Binder mutations at the surface of a Moraxella DUF1877 family protein

The target is a DUF1877 family protein from Moraxella, possibly a single domain of it, and the binder is a 73-residue minibinder.

Target sequence: MINFDFYISHEKVGGLNFQICYSISGEIVYENSLVINEDLFSLIEDDFSLCYDCNTKKHEYYHWGINFHDGKDAIDIEKRLYYRLDKLKKNLVKDLDYHWLDNDCVNYLEINKKNFENFIIYVINFINNNQIKGRDGLYVIGI

Starting binder sequence: MTLDELLAEVREALEERDNKGVHRVYVKMVELVRQGQSIDEIIAGLEELFKEFPDYEDMRKSMVRRLRALRRQ

Backbone model:
């Protein structure tokens, strides 16, 4: 069962939440950040796999860690989310690659498909606002 | 690598407050599951280790939940 609770915060939240923050001059900005519980974020987490770790010089996403996505990566994440939304609108949830979910969870997502679509749309719009002057990327603050 | 060796790596990462390092060892633990390692033994080892790191309670909960999800696969 997936809780579709997500909300805007103006401070660091922590807990079992992912928090997507805008970056200004390379710094994490908690004002107008998007907080998403871990279970809900896991359904779109693969779309955020485009982060670059300058210490390892590789694209490497960290569930337990802080990830930075520059403006180019944010655009690519937006495109991947839009693709997921399009597939969801055209296909049944069981036809999507959520192989790690049991049938009860898949059935729940089918019943709540519109809520999941609305969540993805919200995240797409949130990321698109990264193009506002002064923002240079996104931080995804994981657990 | 053995589970004991991986748990030692997690301890070292937690001592350095290196969350990314913990994630990297988690990936190795999942690989060990594919090779036949008991998920329940991994969970038991992690829960015992995390008792030493109370500031990481949320990480412990998150990691154990993800390992339990692997049992369902």
């Amino acid at each position: 069962m997936i809780n579709f609770d997500f909300y805007i915060s103006h401070e660091k939240v922590g807990g079992l939440n992912f928090q997507i923050c805008y970056s200004i001059s390379g710094e994490i900005v908690y004002e107008n950040s998007l907080v998403i519980n871990e279970d809900l974020f896991s359904l779109i987490e693969d779309d955020f796999s485009l982060c670059y770790d300058c210490n390892t010089k590789k694209h490497e996403y960290y569930h337990w860690g802080i990830n930075f996505h520059d403006g180019k990566d944010a655009i690519d994440i937006e495109k991947r989310l839009y693709y997921r939304l399009d597939k969801l609108k055209k296909n049944l949830v069981k036809d999507l690659d959520y192989h790690w979910l049991d049938n009860d969870c898949v059935n729940y997502l089918e019943i709540n498909k519109k809520n999941f679509e609305n969540f993805i749309i919200y995240v797409i719009n949130f990321i698109n606002n990264n193009q506002i002057k002064g923002r240079d990327g996104l931080y995804v603050i994981g657990i | 690598m053995t589970l004991d060796e991986l748990l030692a790596e997690v301890r070292e990462a937690l001592e350095e407050r290196d969350n990314k390092g913990v994630h990297r060892v988690y990936v190795k633990m999942v690989e060990l599951v594919r090779q036949g390692q008991s998920i329940d033994e991994i969970i038991a080892g992690l829960e015992e280790l995390f008792k030493e790191f109370p500031d990481y309670e949320d990480m412990r909960k998150s990691m154990v939940r993800r390992l339990r999800a692997l049992r369902r696969q």

The target's site centres on a largely aromatic loop running from Glu60 to Trp64. Around it lie the helical acids Glu38, Asp39 and Glu45, the strand residues Gly65, Ile66 and Ile143, and loops bearing Gly15, Leu16, His99, Trp100 and Asp102. The binder meets this surface mainly through helices 2 and 4. All structures and binding outcomes here are computed, and none has been measured experimentally. Each mutant is compared with the parent sequence, the best design up to that point.

1. Grafting p.Lys20Arg, p.Asp58Glu and p.Gln73Phe onto the parent sequence loosens its predicted grip. In the parent, Lys20 pairs with target Asp53, Asp58 rests against target Gly15, and Gln73 against target Trp100. Two of the mutations preserve charge, but the mutant cannot be placed reliably, so the cause is unresolved.

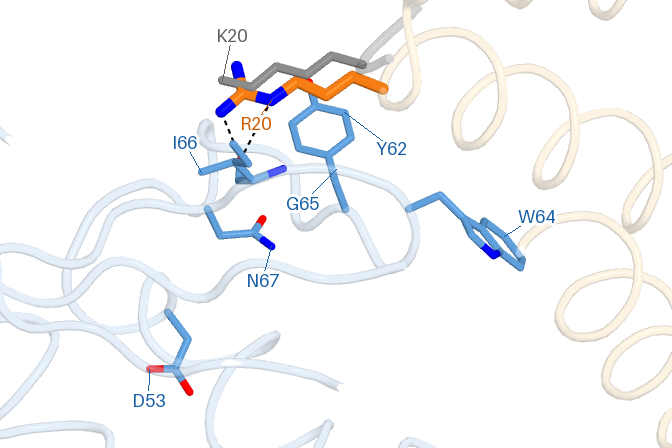
The p.Lys20Arg mutation near target Asp53 and Tyr62, with the old side chain gray, the new one orange and target residues blue. In every panel, a dashed line is a polar contact in that particular model; the discussion ignores those that don't recur across predictions.

2. The computed verdict on p.Lys20Phe, p.His23Phe and p.Arg24Ile is much worse binding. These helix 2 positions supply salt bridges to target Asp53 and Glu60 and hydrogen bonds to the aromatic loop. The new arrangement is uncertain, but hydrocarbon side chains can make none of these bonds, which may explain the loss.

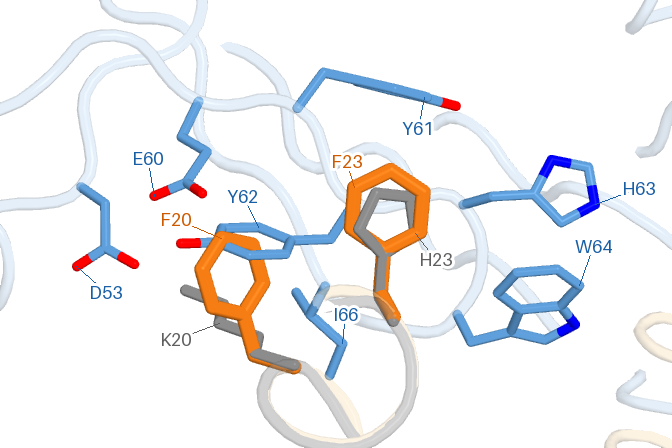
The p.His23Phe and p.Lys20Phe mutations beside target Asp53 and Tyr61 to Trp64.

3. Per the model, binding after p.Lys20Glu, p.Ser62Asp and p.Arg72Glu moves downward. The parent's Ser62, on helix 4, hydrogen-bonds to target Glu38 and Trp64, while Arg72 grazes target Asp102. No dependable complex emerges; adding three carboxylates near an acidic surface plausibly causes repulsion.

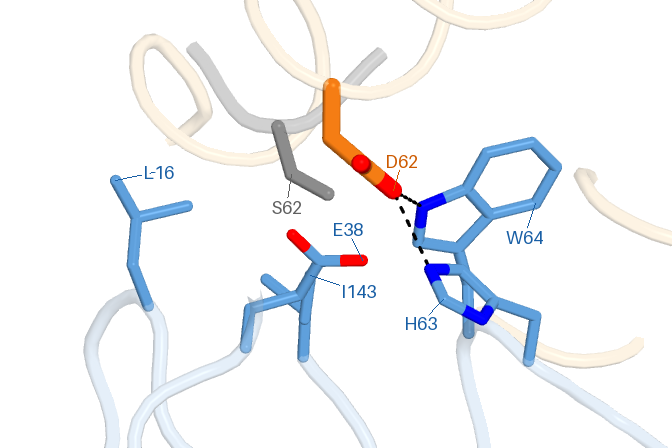
The p.Ser62Asp mutation among target Glu38, Trp64 and Ile143.

4. Introducing p.Asn19Ser, p.Met63Ala and p.Arg65Tyr greatly weakens the predicted hold. The parent's Asn19 makes little contact, but Met63 lies against target Trp64 and Arg65 bridges target Glu38 and Asp39. Lost bulk and lost charge are both possible causes, although the mutant's position is unsettled.

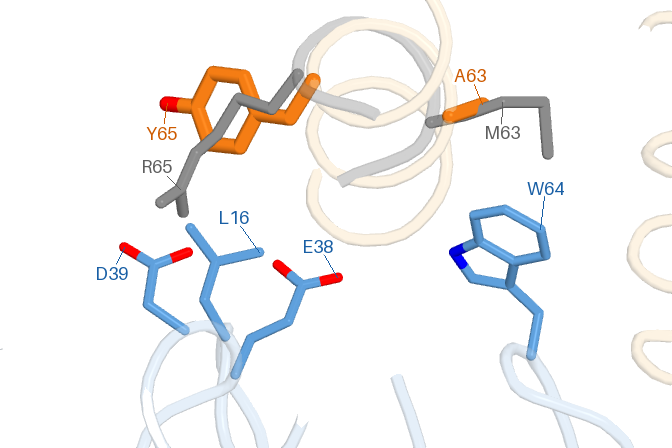
The p.Arg65Tyr and p.Met63Ala mutations near target Glu38, Asp39 and Trp64.

5. For p.Lys20Glu, p.Asp58Glu and p.Arg66Tyr, the modelled verdict is markedly poorer binding. The parent's Arg66, on helix 4, forms a salt bridge with target Glu45, hydrogen-bonds to His63 and lies along Trp64. The new contacts cannot be assigned, but tyrosine lacks the charge to pair with Glu45.

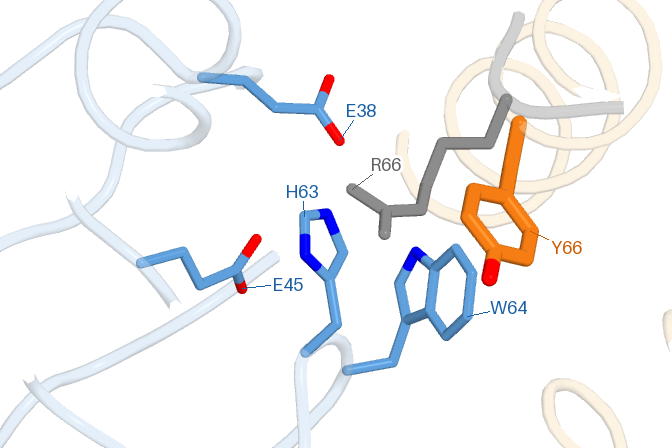
The p.Arg66Tyr mutation beside target Glu45, His63 and Trp64.

6. According to the model, p.Lys20Arg, p.Arg24Ser and p.Arg66His lower binding. Serine is short and histidine mostly neutral, so the salt bridges to target Glu60 and Glu45 probably lapse, though there is no trustworthy structure to confirm this.

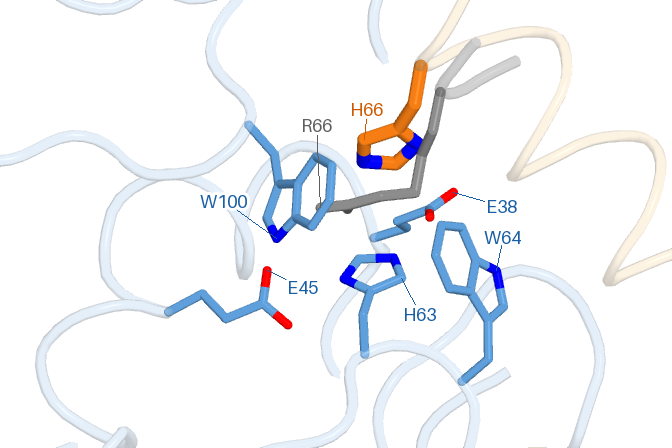
The p.Arg66His mutation near target Glu45, His63 and Trp64.

7. Grafting p.Lys20Glu, p.His23Tyr and p.Arg65Lys onto the parent sequence improves its predicted grip. Glu20 gives up the salt bridge to target Asp53, but stays against Tyr62, reaches Gly65 and hydrogen-bonds to the Ile66 backbone. Tyr23 loses histidine's backbone hydrogen bonds and spreads across target Tyr61 to Trp64, where a larger ring may suit the aromatic surface. Lys65 pairs with target Asp39 alone. The credit cannot be divided, and Glu20 also occurs in mutants 3 and 5, so its companions appear to matter. This mutant becomes the parent sequence.

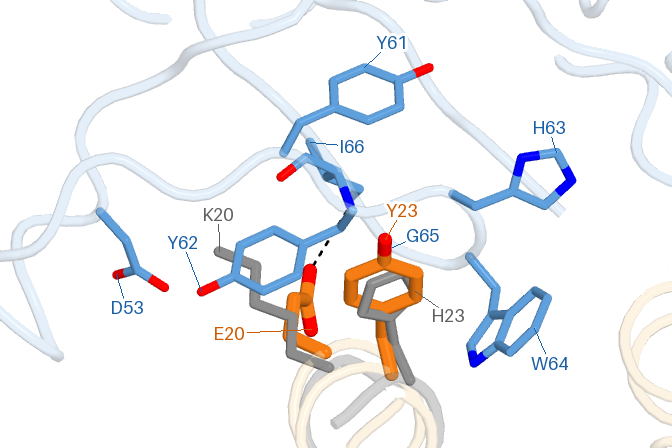
The p.His23Tyr and p.Lys20Glu mutations along target Tyr61 to Ile66.

8. The computed verdict on p.Glu20Ser, p.Tyr26Lys and p.Arg66Gly is a steep decline in binding. Both Tyr26, on helix 2, and Arg66 cover target Trp64 in the parent. The mutant's placement is doubtful, but it lacks the ring at 26 and any side chain at 66, and glycine may also destabilize helix 4.

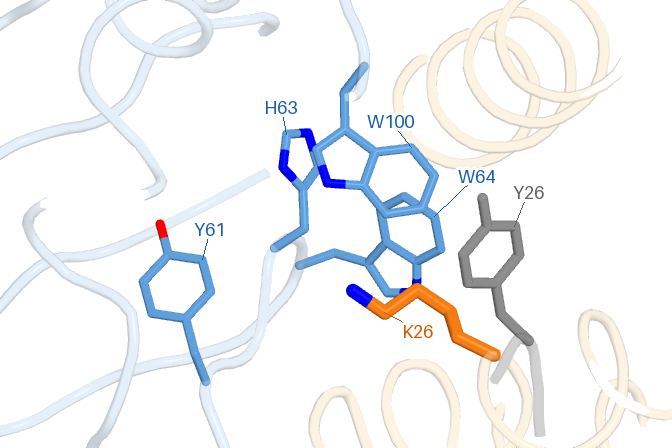
The p.Tyr26Lys mutation beside target Tyr61, His63 and Trp64.

9. Per the model, binding after p.Asn19Ser, p.Lys61Ile and p.Arg72Phe moves upward. Ser19 settles against target Trp64 and Ile61 against target Leu16, which their predecessors only brush. Phe72, near the end of helix 4, keeps arginine's contact with target Asp102 and adds Trp100. The binder's Lys65 also gains a salt bridge to target Glu38. Closer nonpolar packing at the site's edges is a likely explanation, and all three mutations pass into the parent sequence.

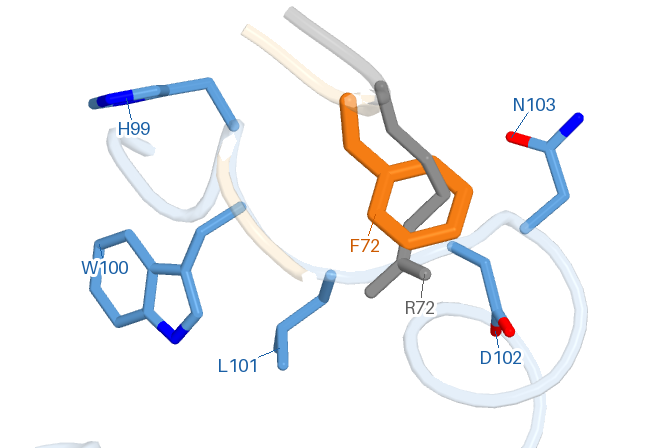
The p.Arg72Phe mutation near target His99, Trp100 and Asp102.

10. Adding p.Met63Gln, p.Arg66Lys and p.Gln73Phe leaves the predicted grip about the same. Gln63 still lies against target Trp64. Lys66 retains only packing on target His63, losing its hydrogen bond, the Glu45 salt bridge and the Trp64 contact. Meanwhile, Phe73 adds target Trp100 to its His99 contact, and the binder's Val22 reaches Trp64. Gains may offset losses, and the parent sequence is retained.

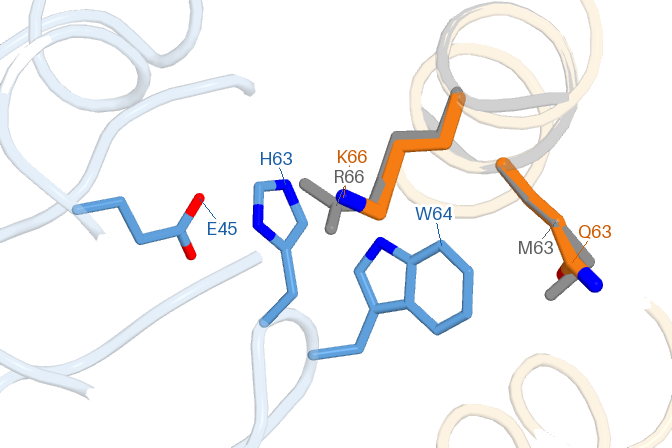
The p.Arg66Lys and p.Met63Gln mutations beside target Glu45, His63 and Trp64.

11. For p.Ser19Asn, p.Glu20Lys and p.Phe72Arg, the modelled verdict is far weaker binding. All three restore starting residues. Lys20 recovers the salt bridge to target Asp53 and keeps the Ile66 backbone bond, but leaves Gly65. Asn19 and Arg72 only skim target Trp64 and Trp100, respectively. The extra ion pair apparently cannot make up for the lost packing.

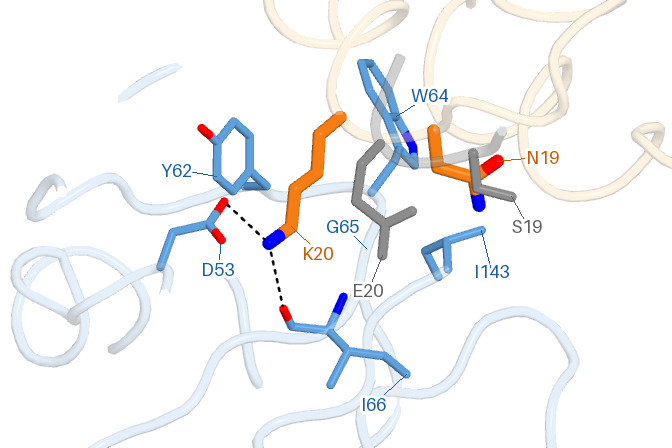
The p.Glu20Lys and p.Ser19Asn mutations near target Asp53, Trp64 and Ile66.

12. In the model, binding falls sharply after p.Glu20Tyr, p.Asp58Val and p.Phe72Leu. The parent's Glu20 bonds to the target's Ile66 backbone, Asp58 sits against target Gly15 and Leu16, and Phe72 meets target Trp100. With no reliable complex, the contacts do not identify which change is responsible.

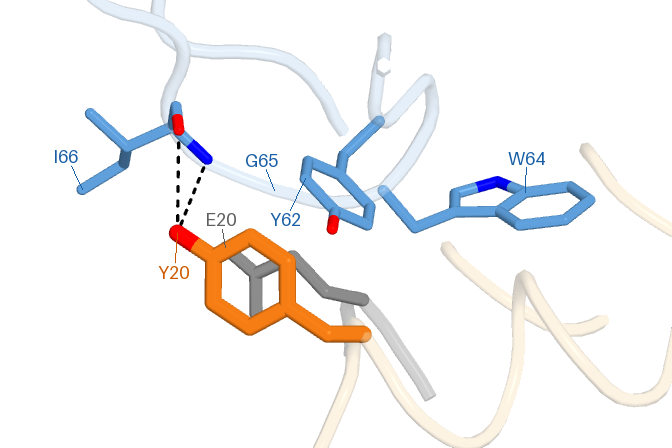
The p.Glu20Tyr mutation beside target Tyr62, Gly65 and Ile66.

13. Grafting p.Glu20Lys, p.Met59Ile and p.Arg66Gln onto the parent sequence greatly loosens its predicted grip. The parent's Met59, on helix 4, touches target Trp64, and branched isoleucine may fit that ring less well. Glutamine cannot form a salt bridge with target Glu45. Both explanations are tentative because the binding geometry is unresolved.

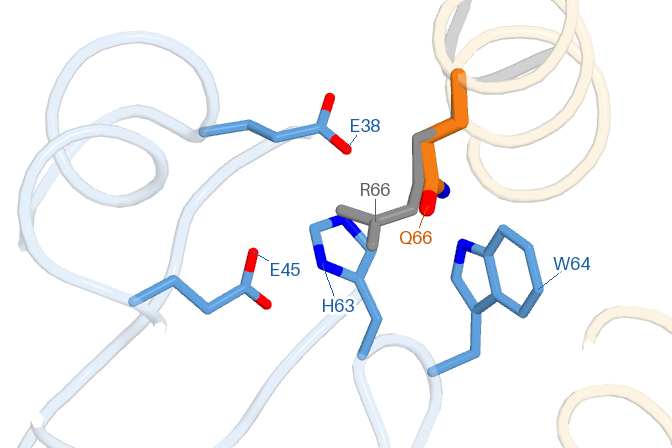
The p.Arg66Gln mutation near target Glu45, His63 and Trp64.

14. The computed verdict on p.Ser19Glu, p.Arg24Gly and p.Phe72Met is much poorer binding. Glutamate puts a charge where Ser19 meets target Trp64, glycine removes the side chain that hydrogen-bonds to target Tyr62, and methionine replaces the ring against target Trp100. Any could contribute, and the mutant finds no well-defined position.

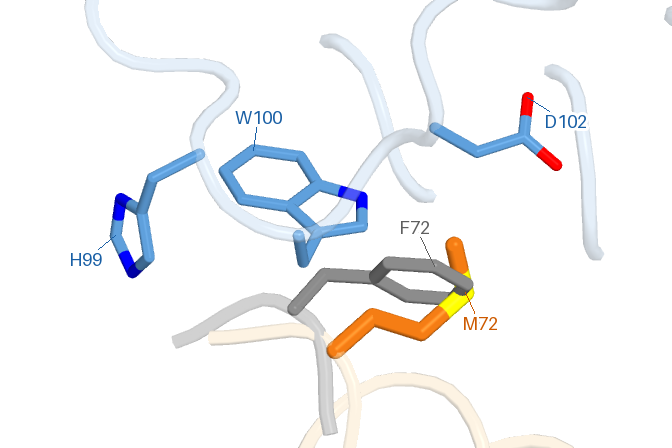
The p.Phe72Met mutation beside target His99, Trp100 and Asp102.

15. Per the model, binding after p.Ser19Gly, p.Glu20Ile and p.Arg66Leu moves steeply downward. Gly19 scarcely reaches target Trp64, and Ile20 keeps target Tyr62 but loses Gly65 and the Ile66 backbone bond. Leu66 packs against target His63 and Trp64 without arginine's polar bonds. Although the binder's Val22 gains contact with Trp64, nonpolar packing alone seems insufficient here.

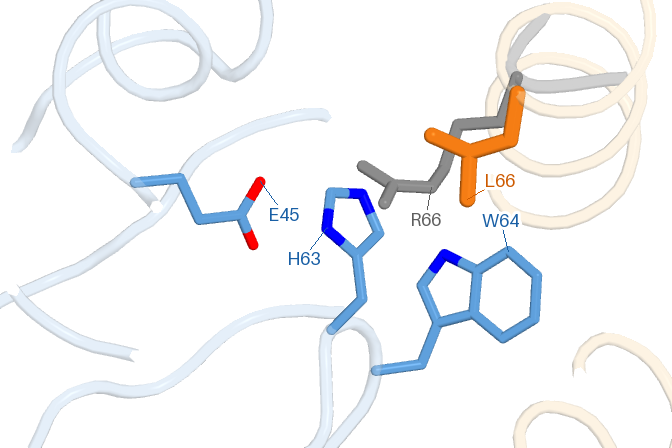
The p.Arg66Leu mutation near target Glu45, His63 and Trp64.

16. Introducing p.Glu20Leu, p.Met59Ser and p.Ala69Leu substantially weakens the predicted hold. Leucine's side chain cannot hydrogen-bond to the target's Ile66 backbone, and serine offers target Trp64 less surface than methionine. The parent's Ala69, on helix 4, only grazes target Trp100; whether leucine fits there is unknown, as the modelled complex is unreliable.

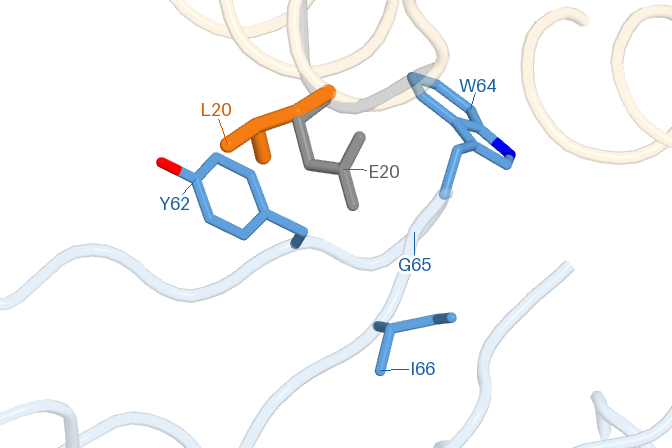
The p.Glu20Leu mutation beside target Tyr62, Gly65 and Ile66.

17. For p.Arg24Lys, p.Ile61Thr and p.Met63Arg, the modelled verdict is far worse binding. In the parent, these positions hydrogen-bond to target Tyr62 and pack against target Leu16 and Trp64, respectively. No credible arrangement is obtained, but a smaller, polar residue at 61 and a charge at 63 may suit those nonpolar partners poorly.

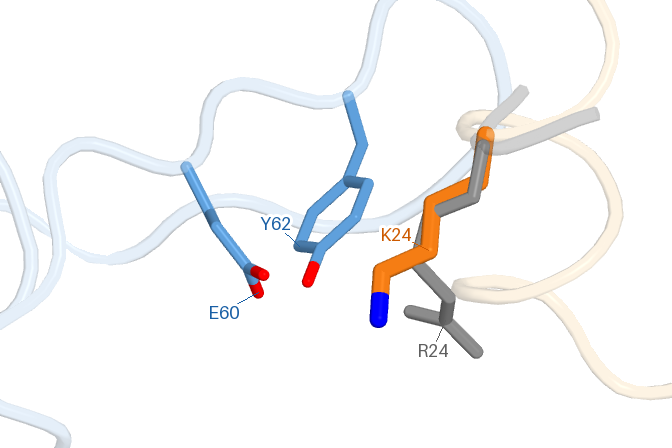
The p.Arg24Lys mutation near target Glu60 and Tyr62.

The best design overall is mutant 9, which carries p.Asn19Ser, p.Lys20Glu, p.His23Tyr, p.Lys61Ile, p.Arg65Lys and p.Arg72Phe. It is predicted to bind far better than the starting design, and its interface is modelled with confidence.

Final binder sequence: MTLDELLAEVREALEERDSEGVYRVYVKMVELVRQGQSIDEIIAGLEELFKEFPDYEDMRISMVKRLRALRFQ

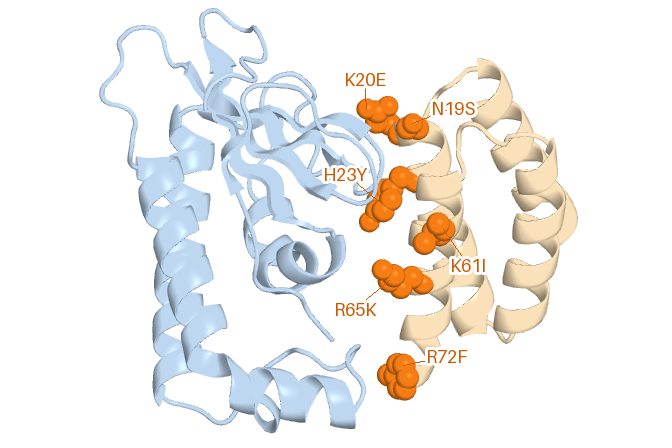
The whole final complex, with the target pale blue, the binder pale orange and side chains that differ from the start as orange spheres.

Because mutations always come in threes, preferences at single positions remain inferences. The predictions favor a binder that surrounds target Trp64 with small Ser19 and Ser62, aromatic Tyr23 and Tyr26, and flexible Met59 and Met63, although glutamine at 63 is tolerated in one combination. They favor polar side chains where hydrogen bonds are available: Glu20 at the target's Ile66 backbone, Arg24 at Tyr62 and Ser62 at Glu38. Positive side chains, Lys65 and Arg66, complement target Glu38, Asp39 and Glu45. At the edges, nonpolar Ile61 suits target Leu16 and aromatic Phe72 suits target Trp100. The changes to avoid, on these predictions, are hydrophobic residues at 20, glycine at contact positions, aspartate at 62, shortening of the methionines to alanine or serine, and loss of positive charge at 24, 65 or 66.